Reshaping a nanobody against a bacterial enoyl-ACP reductase-like protein

The starting design is a 116-residue nanobody that uses all three CDR loops and a little framework to grip a short helix and its neighboring loop on a bacterial enoyl-ACP reductase-like protein. All structures and outcomes here are computed, so however plausible they look, none has been measured.

The target sequence: MKKTGSITILTASSTAARLPGTAGLAAINGALEIMVPILAKDLKPIRVNAISPGVIDTPWWNFLNEKDKQETFRQFSQQIPVGRIGAAEEIAQAIAGVVTNNYLNGSVIFCHGGLS

The starting nanobody: QVQLVESGGGLVQPGGRLRLSCAASGFTFSTYNMQWYRQSPGTERELVAAILNDGGYTDYGDSVKGRFTISRDNAKTTVYLEMNSLKPEDTATYYCSASDYTRQYWGRGTQVTVSS

Computed backbone of the complex, before any changes:
Amino acid sequence: MKKTGSITILTASSTAARLPGTAGLAAINGALEIMVPILAKDLKPIRVNAISPGVIDTPWWNFLNEKDKQETFRQFSQQIPVGRIGAAEEIAQAIAGVVTNNYLNGSVIFCHGGLS
Amino acid sequence: QVQLVESGGGLVQPGGRLRLSCAASGFTFSTYNMQWYRQSPGTERELVAAILNDGGYTDYGDSVKGRFTISRDNAKTTVYLEMNSLKPEDTATYYCSASDYTRQYWGRGTQVTVSS
Repeated sequence: MKKTGSITILTASSTAARLPGTAGLAAINGALEIMVPILAKDLKPIRVNAISPGVIDTPWWNFLNEKDKQETFRQFSQQIPVGRIGAAEEIAQAIAGVVTNNYLNGSVIFCHGGLS
Repeated sequence: QVQLVESGGGLVQPGGRLRLSCAASGFTFSTYNMQWYRQSPGTERELVAAILNDGGYTDYGDSVKGRFTISRDNAKTTVYLEMNSLKPEDTATYYCSASDYTRQYWGRGTQVTVSS
């Protein structure tokens, strides 16, 4: 018998999806959030989940010079309830949790330190 | 199989101009932020210019603001650096770079020499 697999979707950063000039990313993220629980039903018994990251320290921010990047991170750290930027490892841990927990299905899990 | 190939470097007199190009292949260009860095012997590599994946935001190192302009053509998978009012301190090897949430790729560099 084949094992049942799972699909884990990583959405674009939810904070980036709310910035001016990111309406297309916001639309894609919104579509994925609605789609995930529907896909879980349509593709049963394959589990389908998504991780929606917040502000994470990754090379993606290299569109800013170092001074501007650090100021941006400082500003976000003030807004984020846990008081800091997330690490790439913390998103990896969330993905691993979703992949290994066979009762998680149809969920969009926001991993953003409380920033909404 | 990722390739970033810089061209357009050379020898130019102070006050002159150059246009650098970086042709990209082997990845989905429109999802990557693009950068130009430079390095002179004995110095740390420094950011010169950066541009967001859709072209909607640019940033520059303090020493080149107002003289250099970064742009991208996603249909041609190419990023450009227009360099005006060149100074001897702009002499360096210029590197193209591409980054997303997980990876950063580098070109081999092109030499720019500003000298009488």

Numbering runs sequentially along each chain, without an antibody scheme, and residues are the nanobody's unless marked as the target's. CDR1 and CDR3 gather around target Trp60, while CDR2 lies along target Phe63, Leu64 and Asn65.

What does D59N/Y101M do? In CDR2, Asp59 hydrogen-bonds to target Asn65 and sits near target Asp68; in CDR3, Tyr101 rests on target Thr58 and Trp60. The candidate outperforms the start in silico and becomes the running best. Asn59 bonds to the backbone of target Phe63, and Met101 stays against target Trp60. Removing the repulsion between two aspartates may contribute.

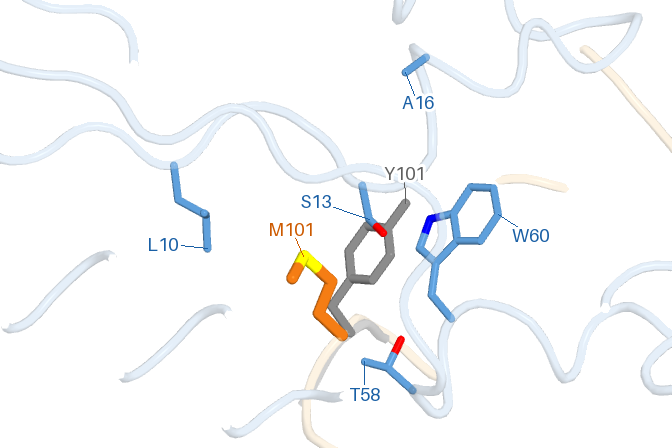
Y101M near target Thr58 and Trp60, with the old side chain gray, the new one orange and target residues blue. Here and below, any dashes link polar atoms that lie close in one sampled model; the description keeps to bonds found in a majority of the models.

How does N33S/D54Y fare? Asn33 in CDR1 bonds to the backbone of target Trp60, and Asp54 in CDR2 grazes target Gly21, Gly24 and Leu25. The pair is inferior by the score and is dropped. Tyr54 settles on target Thr22, Gly24 and Leu25, but Ser33 makes no lasting contact, and the new packing may not repay the lost bond.

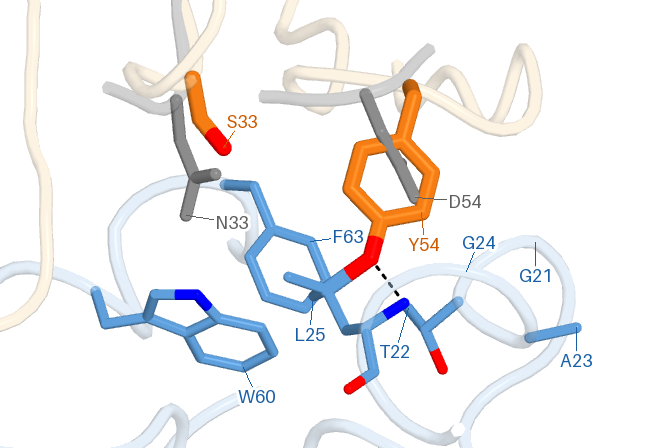
D54Y and N33S with target Thr22, Gly24, Leu25 and Trp60.

What about D54Y/N59D, replacing the lightly engaged Asp54 and the Asn59 that bonds to target Phe63? It underperforms in silico. Tyr54 packs as before, while Asp59 loses the bond and again faces target Asp68. That fits a preference for a neutral residue at 59, though the tyrosine could share the blame.

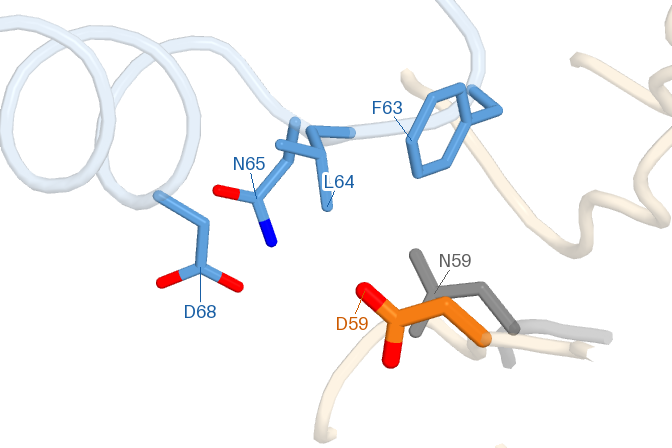
N59D beside target Phe63, Asn65 and Asp68.

Next, what comes of N33S/L52P/D54Y? It revisits Asn33 and Asp54 and also replaces Leu52, which leans on target Phe63 from CDR2. The trio is predicted to be very harmful, and the nanobody finds no reliable placement. Proline may distort CDR2 as well as removing leucine's hydrophobic reach.

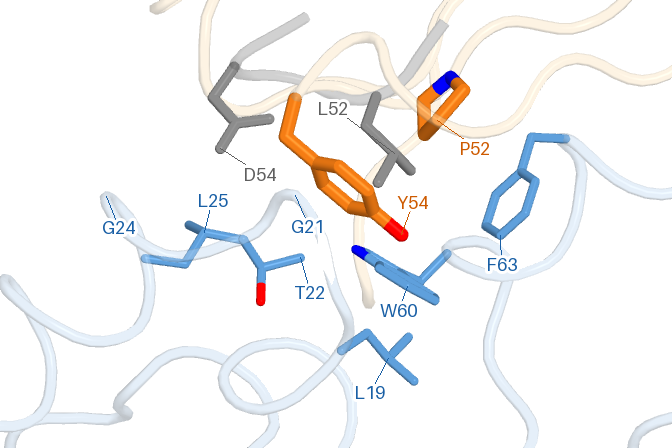
D54Y and L52P near target Thr22, Leu25 and Phe63.

And Q35R/G56A? Gln35 in CDR1 touches target Asn62, while Gly56 in CDR2 brushes target Gly21. This candidate is far inferior by the score, with no trustworthy pose. Arginine may be too large here, or the loop may need glycine's flexibility.

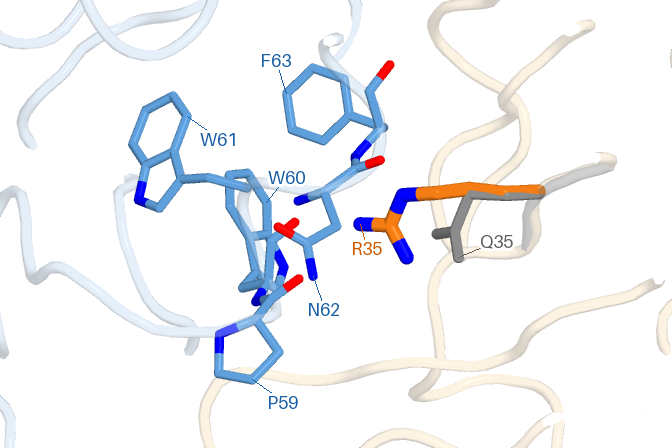
Q35R laid onto the earlier pose, near target Trp60 and Asn62.

Where does S30M/N33S/T58F lead? Neither Ser30 in CDR1 nor Thr58 in CDR2 has a steady contact, while Asn33 holds the backbone of target Trp60. The combination is predicted to be helpful and becomes the running best. The pose shifts: Met30 lies on target Gly24 and Ile28, Thr31 reaches target Leu25 and Ile28, and framework Tyr37 bonds to target Asn62. Ser33 now both bonds to and packs against target Trp60, whereas Phe58 only skims target Phe63. Covering the hydrophobic helix face plausibly outweighs the contacts Gln35 and Leu47 lose, but no single change can be credited.

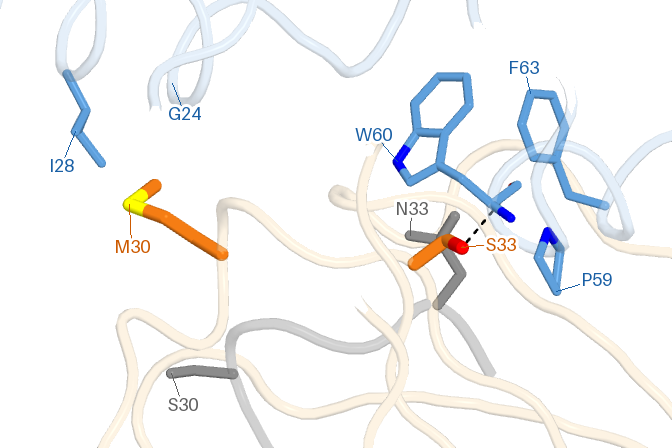
N33S and S30M with target Gly24, Ile28 and Trp60.

What happens with T31P/D54P? Thr31 sits on target Leu25 and Ile28, and Asp54 now shares a backbone hydrogen bond with target Gly21. The candidate underperforms badly in silico and has no dependable pose. Proline restricts the backbone and lacks an amide hydrogen, either of which could upset these loops.

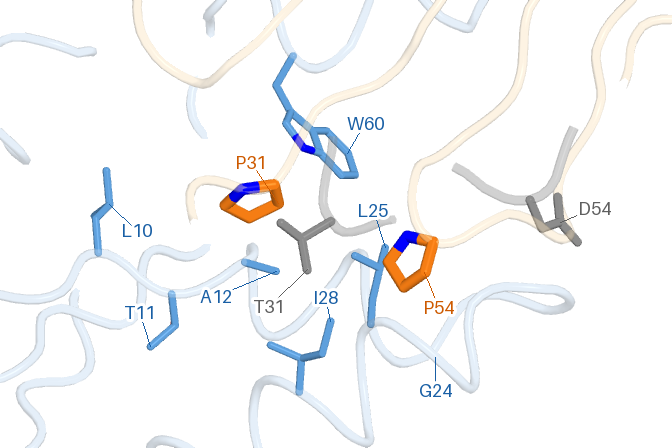
T31P and D54P near target Gly24, Leu25 and Ile28.

How about S33D/M101L? Ser33 bonds to target Trp60, and Met101 now nestles among target Pro53, Ile56, Trp60 and Trp61. The predicted harm is large, and the complex becomes uncertain. Aspartate may bury a charge, and branched leucine may fit the pocket less well than flexible methionine.

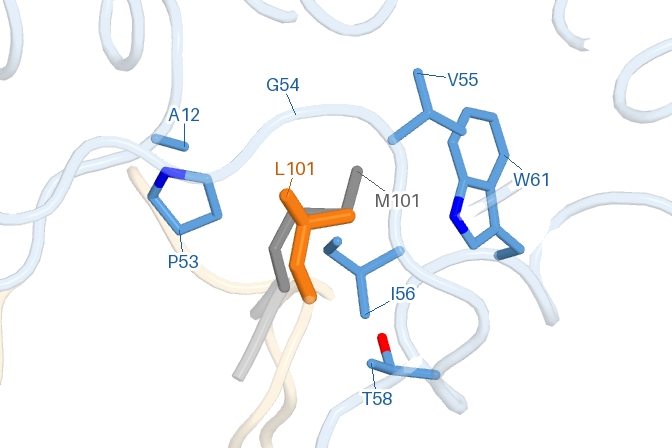
M101L laid onto the earlier pose, among target Pro53, Ile56 and Trp61.

What is the effect of N59L/D100Y? Asn59 bonds to the backbones of target Asn62 and Leu64, and the backbone of Asp100 in CDR3 bonds to target Thr58. By the score the pair is far inferior, and no convincing pose emerges. Leucine cannot make asparagine's side-chain bonds, which is one possible cause.

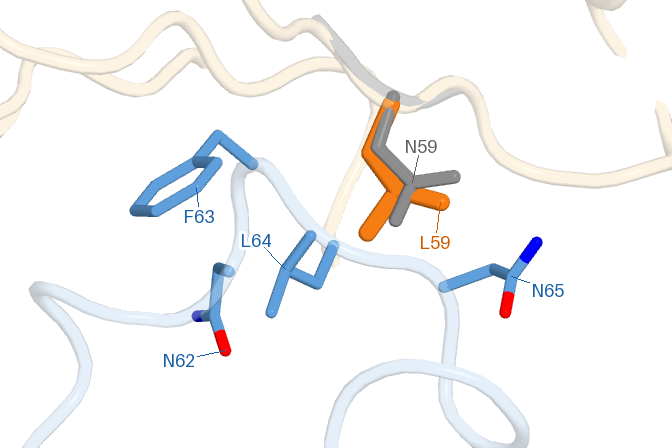
N59L laid onto the earlier pose, beside target Asn62, Phe63 and Leu64.

What does Y32V/F58Y/D100P bring? Tyr32 in CDR1 and Phe58 only graze target Trp60 and Phe63, respectively, while Asp100 has its backbone bond. The set is predicted to be very harmful and leaves the placement unresolved. Proline may bend CDR3 out of shape, though the other changes could matter too.

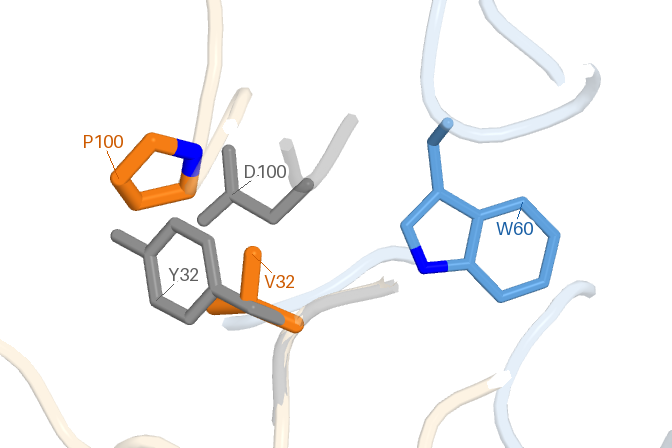
D100P and Y32V near target Trp60.

How does I51V/T102V compare? Ile51 in CDR2 hardly reaches target Phe63, and Thr102 in CDR3 rests on target Pro53 and Ile91. This candidate is superior by the score and takes over as the running best. Val102 sits against target Leu10 and Ile91, while Val51 stays peripheral. Elsewhere, Thr28, Leu52 and Tyr57 pick up target Ile28, Thr22 and Gly21, respectively. Swapping threonine's hydroxyl for a methyl probably suits the greasy patch, although the two changes are not separated.

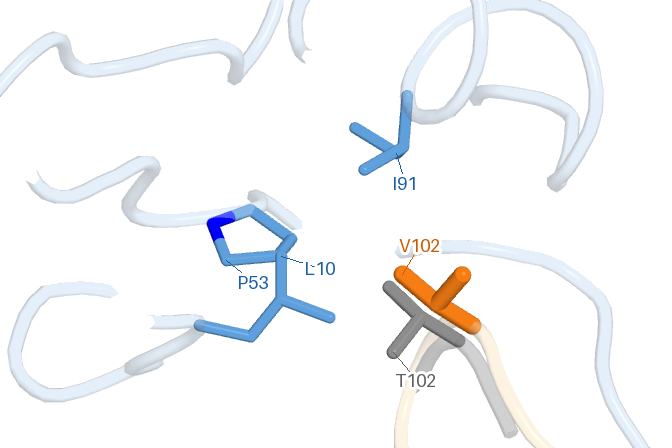
T102V with target Leu10, Pro53 and Ile91.

What follows from S33N/A50V? Ser33 lies against target Trp60, and Ala50 in CDR2 against target Asn62. The candidate heavily underperforms in silico, without a credible pose. Both side chains grow, so crowding is plausible, even though the starting pose accommodated Asn33.

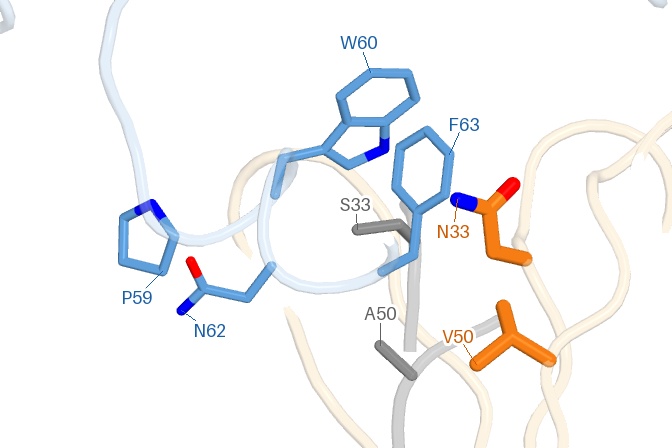
S33N and A50V near target Trp60, Asn62 and Phe63.

And Y57R/D100K? Tyr57 in CDR2 covers target Pro20 and Gly21, and Asp100 bonds to target Thr58. The pair is far inferior by the score. Arg57 moves to target Phe63, Lys100 touches target Ala12, and Met101 loses target Pro53. Neither new positive charge finds a salt bridge, which may leave the lost packing uncompensated.

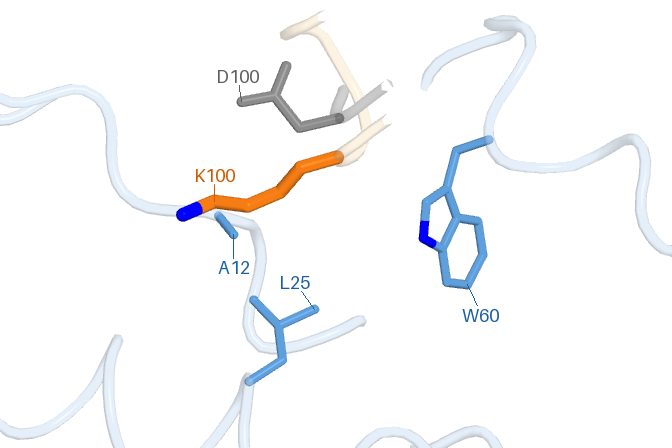
D100K near target Ala12, Leu25 and Trp60.

What do we get from L52R/Y57F? Leu52 bridges target Gly21, Thr22, Trp60 and Phe63, with Tyr57 alongside on target Pro20 and Gly21. The changes are predicted to be harmful. Arg52 keeps both aromatic neighbors and bonds to the backbone of target Pro20, but Phe57 turns to target Phe63 and Asp54 loses its backbone bond. A looser hold on target Gly21 may be the cost.

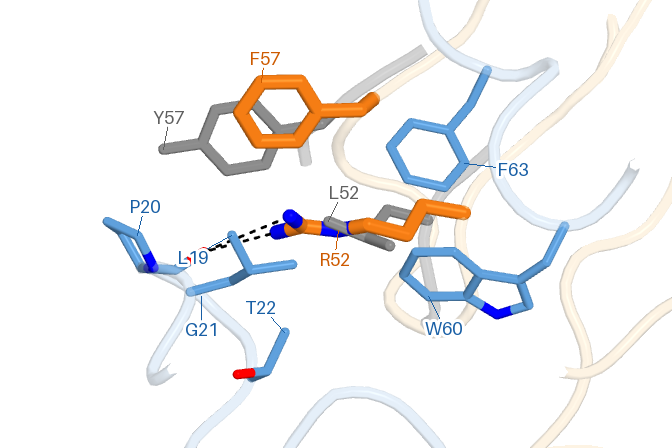
L52R and Y57F with target Pro20, Gly21, Trp60 and Phe63.

How does L52Y/S99R/V102Y do? Besides the bridging Leu52, it replaces Ser99, on target Pro59 and Trp60, and Val102, on target Leu10 and Ile91. It underperforms by a wide margin in silico, and no pose is reliable. Three larger side chains may simply overfill the interface.

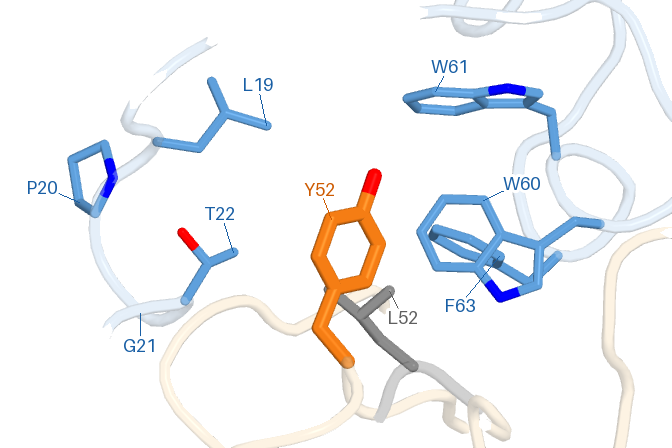
L52Y near target Gly21, Thr22, Trp60 and Phe63.

What about Y57R/S99Y/D100M? The old residues contact target Pro20 and Gly21, Pro59 and Trp60, and Thr58, respectively. The prediction is strongly harmful. Arg57 again moves to target Phe63, Tyr99 keeps serine's partners, and Met100 reaches target Ala12 and Leu25. Meanwhile Thr28 and Met30 leave target Ile28 and Ser33 loses its bond, suggesting that a bulkier CDR3 displaces CDR1.

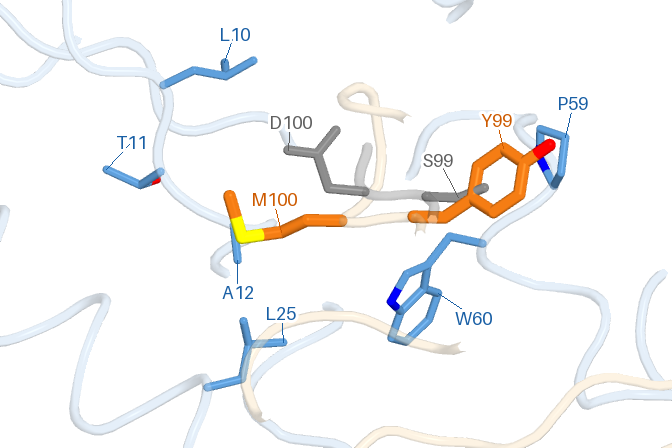
D100M and S99Y with target Ala12, Leu25, Pro59 and Trp60.

What results from L52I/N59Y? Leu52 spans the two target loops, and Asn59 bonds to the backbones of target Asn62 and Leu64. By the score, the candidate is much inferior. Ile52 keeps leucine's partners, but Tyr59 retains only packing on target Asn65, and Tyr37 loses its bond to target Asn62. The missing hydrogen bonds are the likelier explanation.

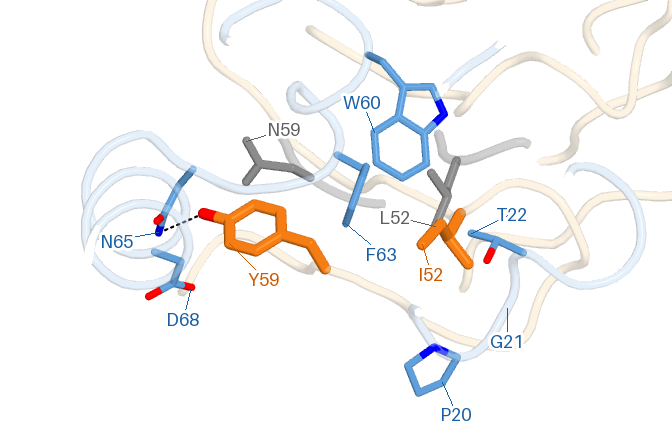
L52I and N59Y with target Thr22, Trp60, Phe63 and Asn65.

How does T31P/F58E fare? Thr31 rests on target Leu25 and Ile28, and Phe58 skims target Phe63. The pair underperforms in silico. Pro31 keeps target Ile28 and gains a backbone bond to target Trp60 but leaves target Leu25, while Glu58 stays marginal. Leu52 also slips off target Gly21 and Thr22. With new bonds forming elsewhere, the contacts do not clearly explain the result.

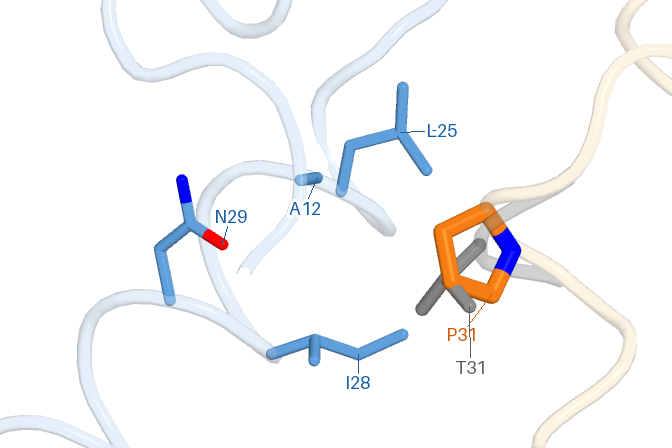
T31P near target Leu25 and Ile28.

The overall best carries S30M/N33S/I51V/T58F/D59N/Y101M/T102V. It is far superior to the start by the score, and its interface is predicted with confidence.

The final sequence: QVQLVESGGGLVQPGGRLRLSCAASGFTFMTYSMQWYRQSPGTERELVAAVLNDGGYFNYGDSVKGRFTISRDNAKTTVYLEMNSLKPEDTATYYCSASDMVRQYWGRGTQVTVSS

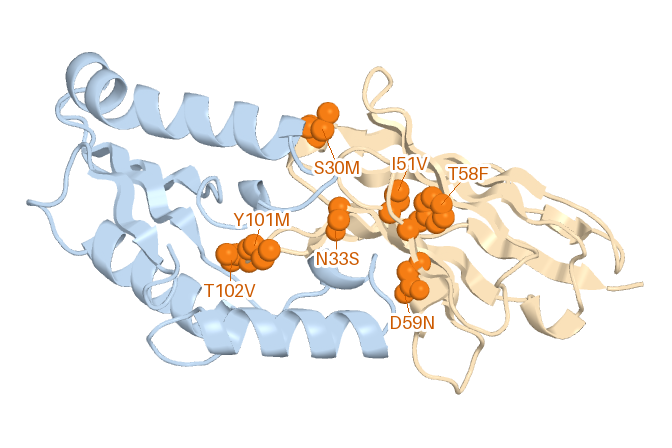
The final complex, with the target pale blue, the nanobody pale orange and side chains that differ from the start as orange spheres.

The predictions favor a binder that surrounds target Trp60, with small serines at 33 and 99, leucine at 52 and a flexible methionine at 101 reaching toward target Pro53, Ile56 and Trp61. Hydrophobic side chains suit the flanks: Met30 beside Thr31 on the helix bearing target Ile28, and Val102 on target Leu10 and Ile91. The polar anchors are a neutral Asn59 bonding to the backbones of target Asn62 and Leu64, Tyr37 bonding to target Asn62, and Asp54 holding target Gly21 with Tyr57 packed alongside.

The same predictions argue against negative charge near target Asp68, side chains at 59 that give up those backbone bonds, prolines in the contact loops, and added bulk or positive charge at the center of the interface. Because every candidate combines changes, these preferences describe combinations more securely than single residues.